# A minibinder against the relaxosome protein MobC

The target, plasmid mobilization relaxosome protein MobC from Lachnospiraceae: MGIKTDKTEDIHFRVTPEEKLQMQTKAEKAGLSLSEYLIRQGLSRKVTVVPPELFAEYRSMCAEFGRLGNNMNQIARHLNSGGSDSTVIRWFENNCRELDDIVMKLKMMYEKKLAA

The starting binder, 94 residues long: MFKAFVQFVIKVLDALIAAVKNGKISEDVFSIMINFLIQRAKKFQEYIKKSGDGSPDKKFLEKIIRLLEILEKHGPDPEVLEEVKKELKKIAES

The site is a largely helical stretch of MobC, from Y58 to E111, where hydrophobic residues such as F65, L68, F92 and L99 lie among polar and charged ones. The binder lays its first two helices and the loop between them along this surface. Every structure and binding effect here is computed by a prediction model, with nothing measured. Each variant is made from the template, meaning the best design so far, and compared with it.

## The front of helix 1 and its neighbours

The first variant combines M1→F, V12→I and R40→V, and it comes out far behind in the prediction. In the template, binder M1 lies against target Y58, M61, F65 and L106, while V12 touches M72 and F92. Binder R40 rests on target C96 and L99 and forms a salt bridge with D100. The model cannot place the variant with any certainty, so there are no new contacts to read, and this result cannot single out one mutation.

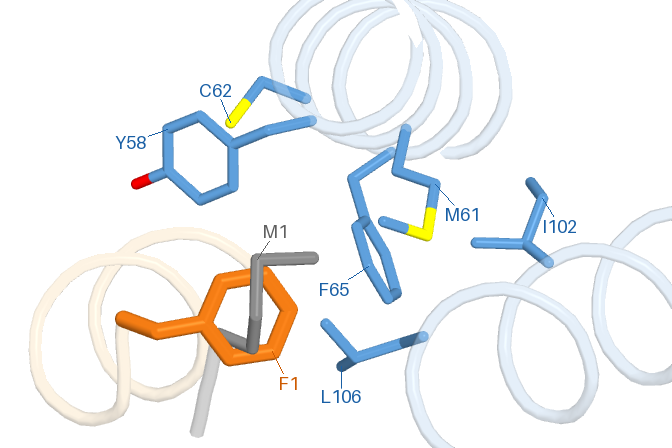
M1→F, with the old side chain in gray, the new one in orange and target residues, including Y58, M61, F65 and L106, in blue. Here and below, any dashes link polar atoms that lie close in one sampled model; a bond that most other predictions lack is treated as absent in the text.

F8→Y, in helix 1, is predicted to be helpful. The ring keeps phenylalanine's packing against target L68 and L99, now also touches M72 and N95, and makes a hydrogen bond to N95. Tyrosine probably suits this spot because it covers the leucines while offering a hydroxyl to the amide beside them. This variant becomes the template.

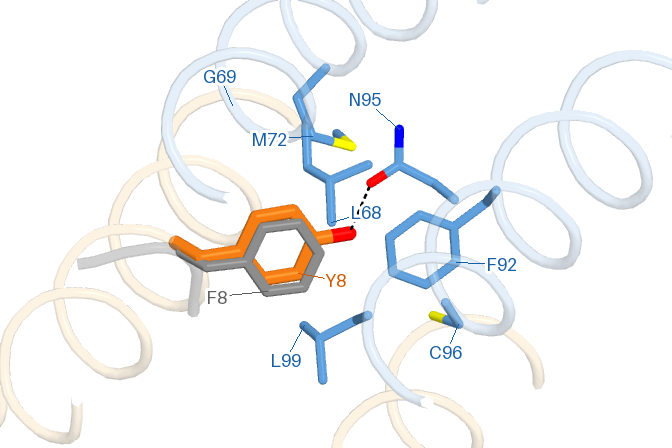
F8→Y among target L68, M72, N95 and L99.

## The far end of helix 2

S55→A, in the loop after helix 2, leaves predicted binding about where it was. Neither side chain has a lasting contact with MobC. Small shifts elsewhere, including a salt bridge from binder D57 to target K46, bring no net benefit, and S55 stays.

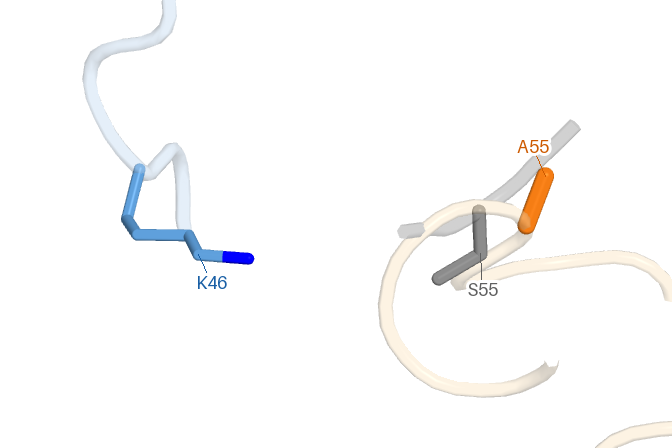
S55→A, shown with target K46.

S51→A is predicted to be harmless, though no improvement. The serine only grazes target Y110, and alanine gives up even that, while binder Y47 trades target L106 and Y110 for V103 and M104. The hydroxyl seems to contribute little, and the template is unchanged.

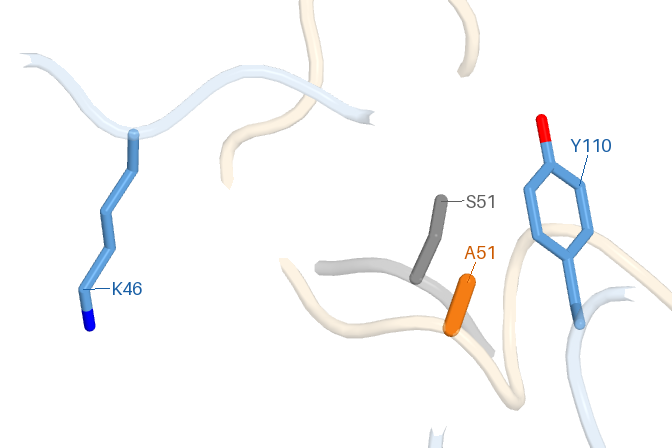
S51→A, shown with target Y110 and K46.

K50→I gives a better predicted binder. The lysine forms a salt bridge with target E111, but it also sits close to the positive charge of K107. Isoleucine gives up the bridge and packs against K107 and Y110, while binder E46 gains a salt bridge to K107. Removing the repulsion and adding a nonpolar contact plausibly outweigh the lost ion pair. I50 joins the template.

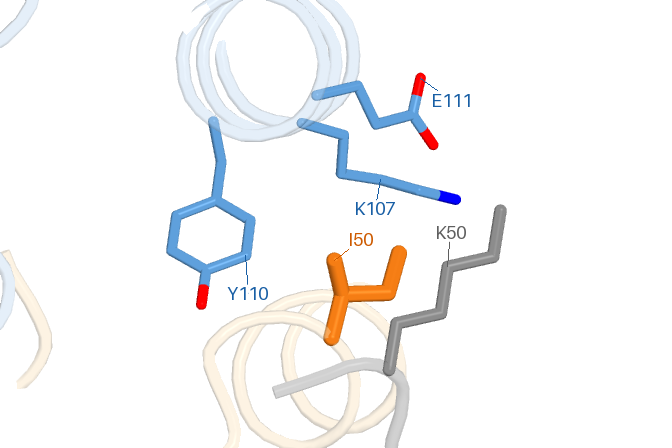
K50→I beside target K107, Y110 and E111.

## The middle of the site

Together, K24→F, F36→H and R40→M make a much poorer predicted binder. In the template, binder K24 touches target N80 from the loop, F36 covers I89, F92 and E93, and R40 pairs with D100. Histidine is more polar than phenylalanine, and methionine cannot form the salt bridge. Either could matter, as could the loop mutation, but the variant has no reliable binding mode and the causes remain mixed. It is dropped.

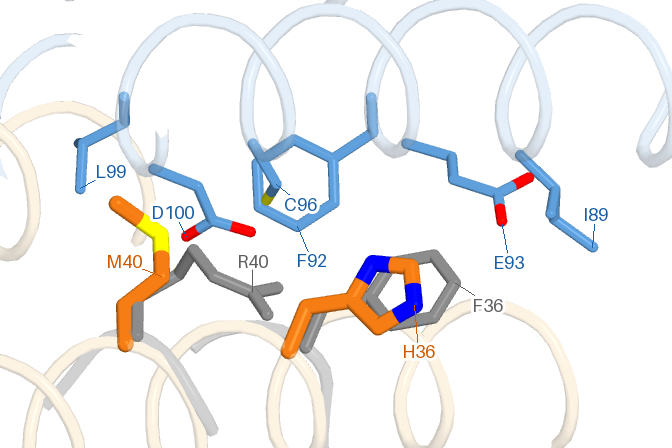
R40→M and F36→H, with the variant overlaid on the earlier design's pose, near target I89, F92, C96 and D100.

M33→R, in helix 2, is predicted to be very harmful. Methionine lies against target F92, which binder V12 and F36 also touch. With arginine, the model no longer settles on a complex. A likely reason is the cost of putting a charge into this hydrophobic cluster, and M33 is retained.

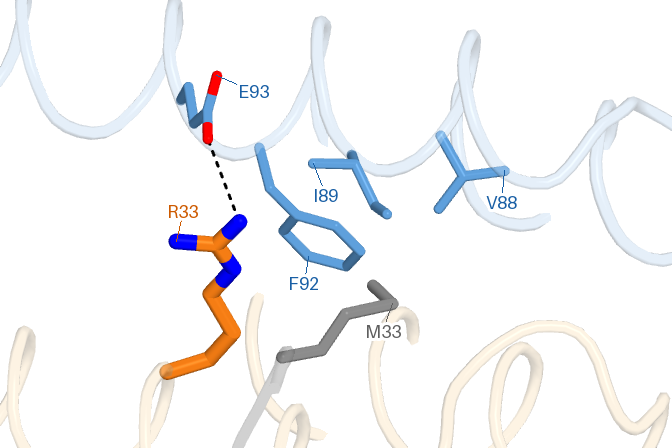
M33→R near target V88, I89, F92 and E93.

Y8→V falls far behind in the prediction. The tyrosine spans target L68, G69, N95 and L99 and hydrogen-bonds to N95, whereas the valine variant has no dependable placement. Phenylalanine supports the predicted complex without a hydroxyl, so the missing ring probably matters more than the missing hydrogen bond. Y8 stays.

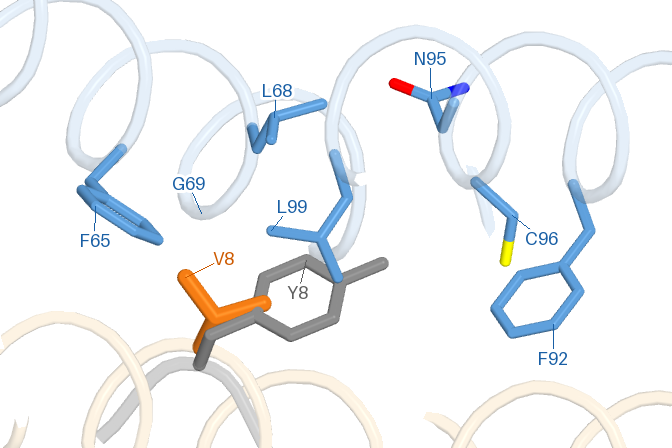
Y8→V, surrounded by target L68, G69, N95 and L99.

R40→V, this time alone, gives a far poorer predicted binder. Arginine lays its chain along target C96 and L99 and its charged tip against D100, and without it the binder's position becomes uncertain. Valine offers the aspartate no polar partner, and its branching is also unfavorable in a helix. This mutation could be enough to explain the first variant's result, although the template differs. It is not kept.

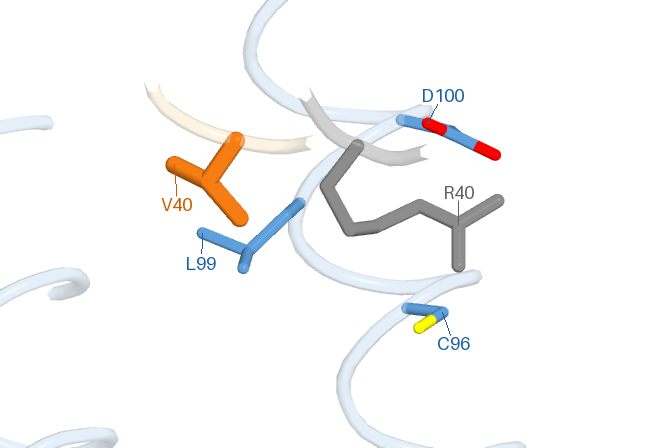
R40→V facing target C96, L99 and D100.

The combination M1→R, A15→F and V29→Y is predicted to be strongly harmful. Binder M1 sits in the patch around target M61 and F65, A15 lies against A76, and V29 touches D85 and I89. The variant brings a charge to the first spot and large rings to the other two, and yields no trustworthy complex. Buried charge and crowding are both plausible, but none of these mutations is tested alone. The template stands.

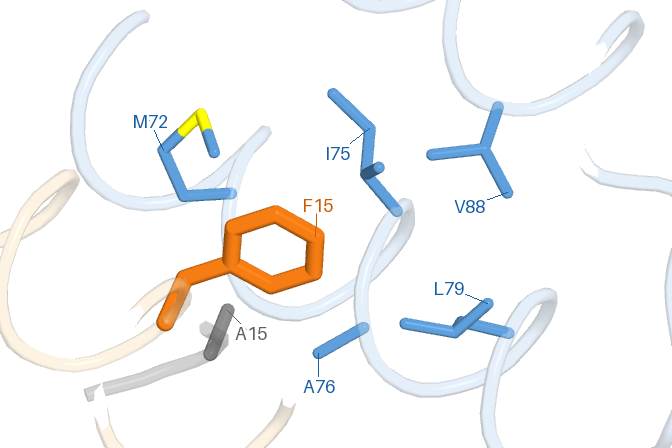
A15→F near target M72, A76 and L79.

## Around target F65 and D100

A4→N, in helix 1, comes out ahead in the prediction. Alanine and asparagine both touch target F65, and no new hydrogen bond appears there. Elsewhere, binder K11 gains contact with target M72 and F44 with V103, while Y8 loses G69. These contacts do not clearly explain the gain. N4 is carried forward.

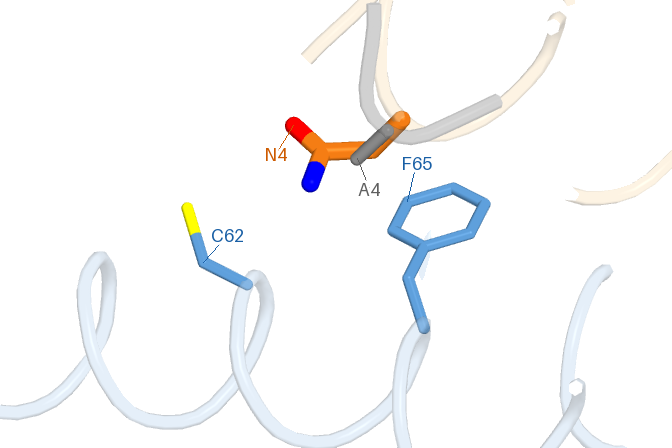
A4→N next to target C62 and F65.

N4→L, I32→V and R40→N together give a better predicted binder. Leucine keeps target F65 and reaches C62 as well, and V32 touches I89 just as isoleucine does. N40 still packs against target C96 and L99, but replaces the salt bridge with hydrogen bonds to D100 and the backbone of C96. Binder K43 also loses its bridge to D100 and gains contact with V103.

No single mutation can take the credit. Still, position 40 evidently need not be charged in this setting. What arginine and asparagine share, and valine and methionine lack, is the ability to donate hydrogen bonds. This variant becomes the template.

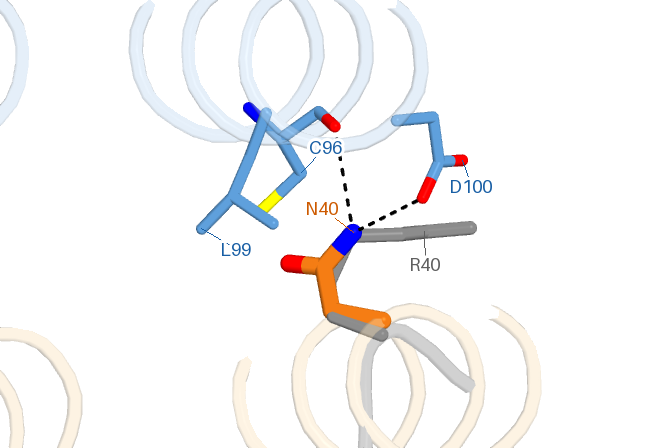
R40→N facing target C96, L99 and D100.

L4→W comes out behind in the prediction. Tryptophan keeps target F65 but leaves C62 for L68 and L99, which binder Y8 already covers. Meanwhile, binder M1 loses its packing against target M61 and C62 and its backbone hydrogen bond to Y58. The large ring appears to unseat the N-terminus, so L4 remains.

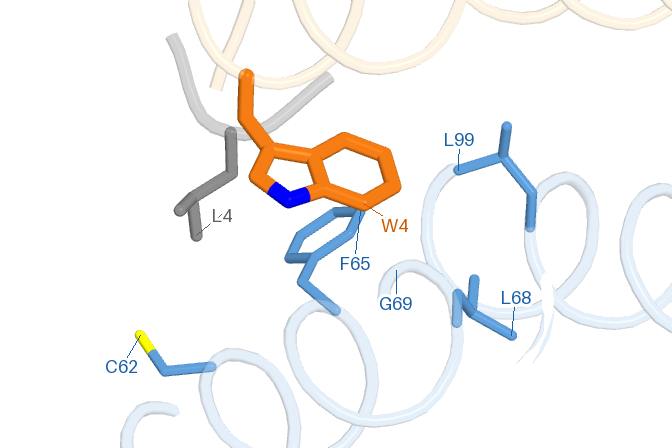
L4→W among target C62, F65, L68 and L99.

## Helix 1 and the connecting loop

A18→P is predicted to be harmful. Both residues merely brush target N80, but other contacts disappear: binder K11 with M72, A15 with A76, and M1's backbone hydrogen bond to Y58. Proline lacks the backbone NH that a helix relies on, so it may distort helix 1 and loosen its fit. A18 is kept.

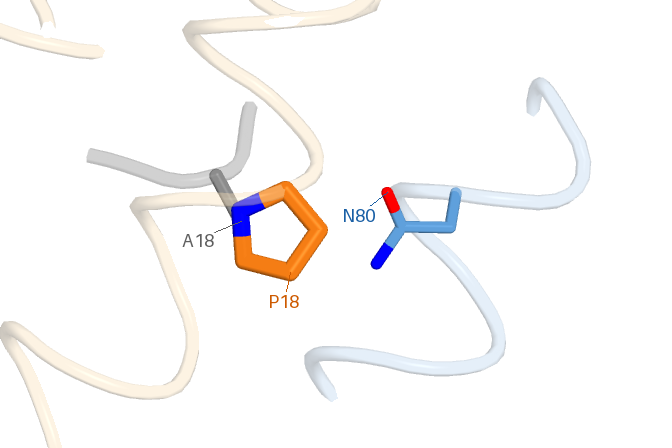
A18→P beside target N80.

Y8→Q makes a much poorer predicted binder. Tyrosine packs against target L68 and L99 and hydrogen-bonds to N95, while the glutamine variant cannot be placed reliably. Glutamine could in principle bond to N95, but it has no flat, nonpolar face for the leucines. As with valine, the loss of the ring is the likely cause, and the template keeps Y8.

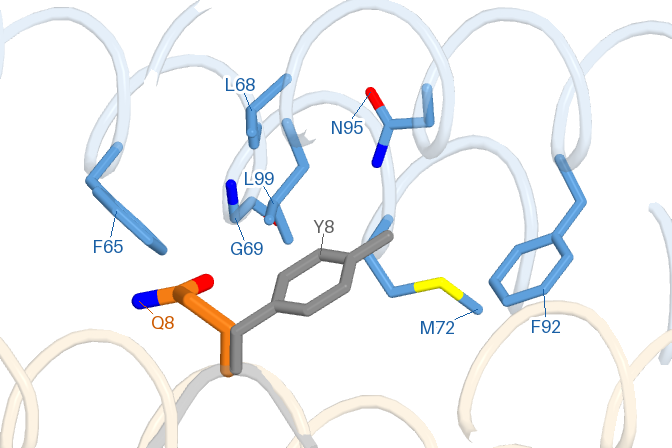
Y8→Q, with the variant overlaid on the earlier design's pose, near target L68, N95 and L99.

I25→S, in the loop, is about neutral in the prediction. Isoleucine packs against target L79 and serine hardly reaches it, while binder S26 gains a hydrogen bond to target D85. Either the new bond compensates or this edge contact matters little. The mutation is not adopted.

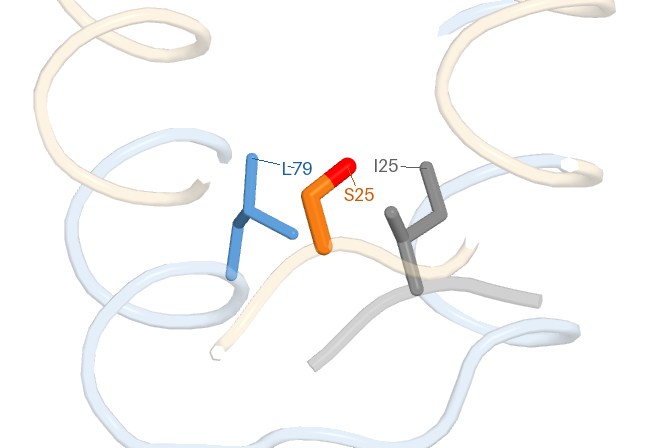
I25→S beside target L79.

## The whole interface

The best design overall is the template made by N4→L, I32→V and R40→N: MFKLFVQYVIKVLDALIAAVKNGKISEDVFSVMINFLIQNAKKFQEYIKISGDGSPDKKFLEKIIRLLEILEKHGPDPEVLEEVKKELKKIAES

Relative to the start, it carries A4→L, F8→Y, I32→V, R40→N and K50→I. It is a far better predicted binder, with a confidently modelled interface.

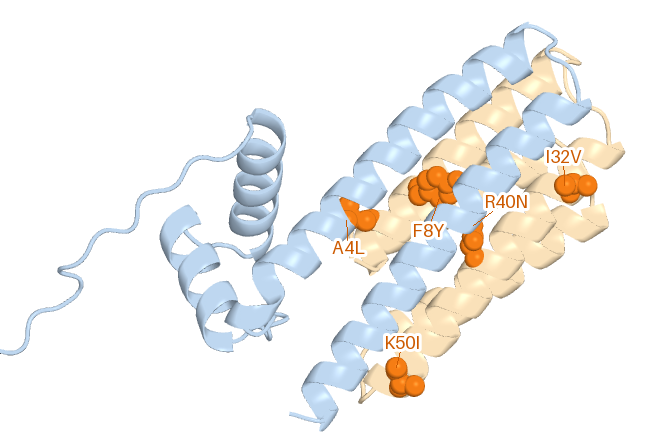
The final complex, with the target in pale blue, the binder in pale orange and the side chains that differ from the start as orange spheres.

The predictions favor a hydrophobic binding face with polar groups placed where MobC can answer them. Binder position 8 wants an aromatic ring over target L68 and L99, preferably tyrosine, which also bonds to N95. Position 33 does well with methionine against target F92, alongside V12, F36 and L37. Position 40 appears to need a hydrogen-bond donor for target D100, either arginine or, in the final combination, asparagine. At position 50, isoleucine against target K107 and Y110 is preferred to lysine. Position 4 accommodates a medium-sized side chain on target F65, leaving M1 seated beside it.

The predictions argue against valine or glutamine at binder position 8, arginine at 33, valine at 40, tryptophan at 4 and proline at 18. Positions 25, 51 and 55 tolerate the small replacements tried, with no predicted gain.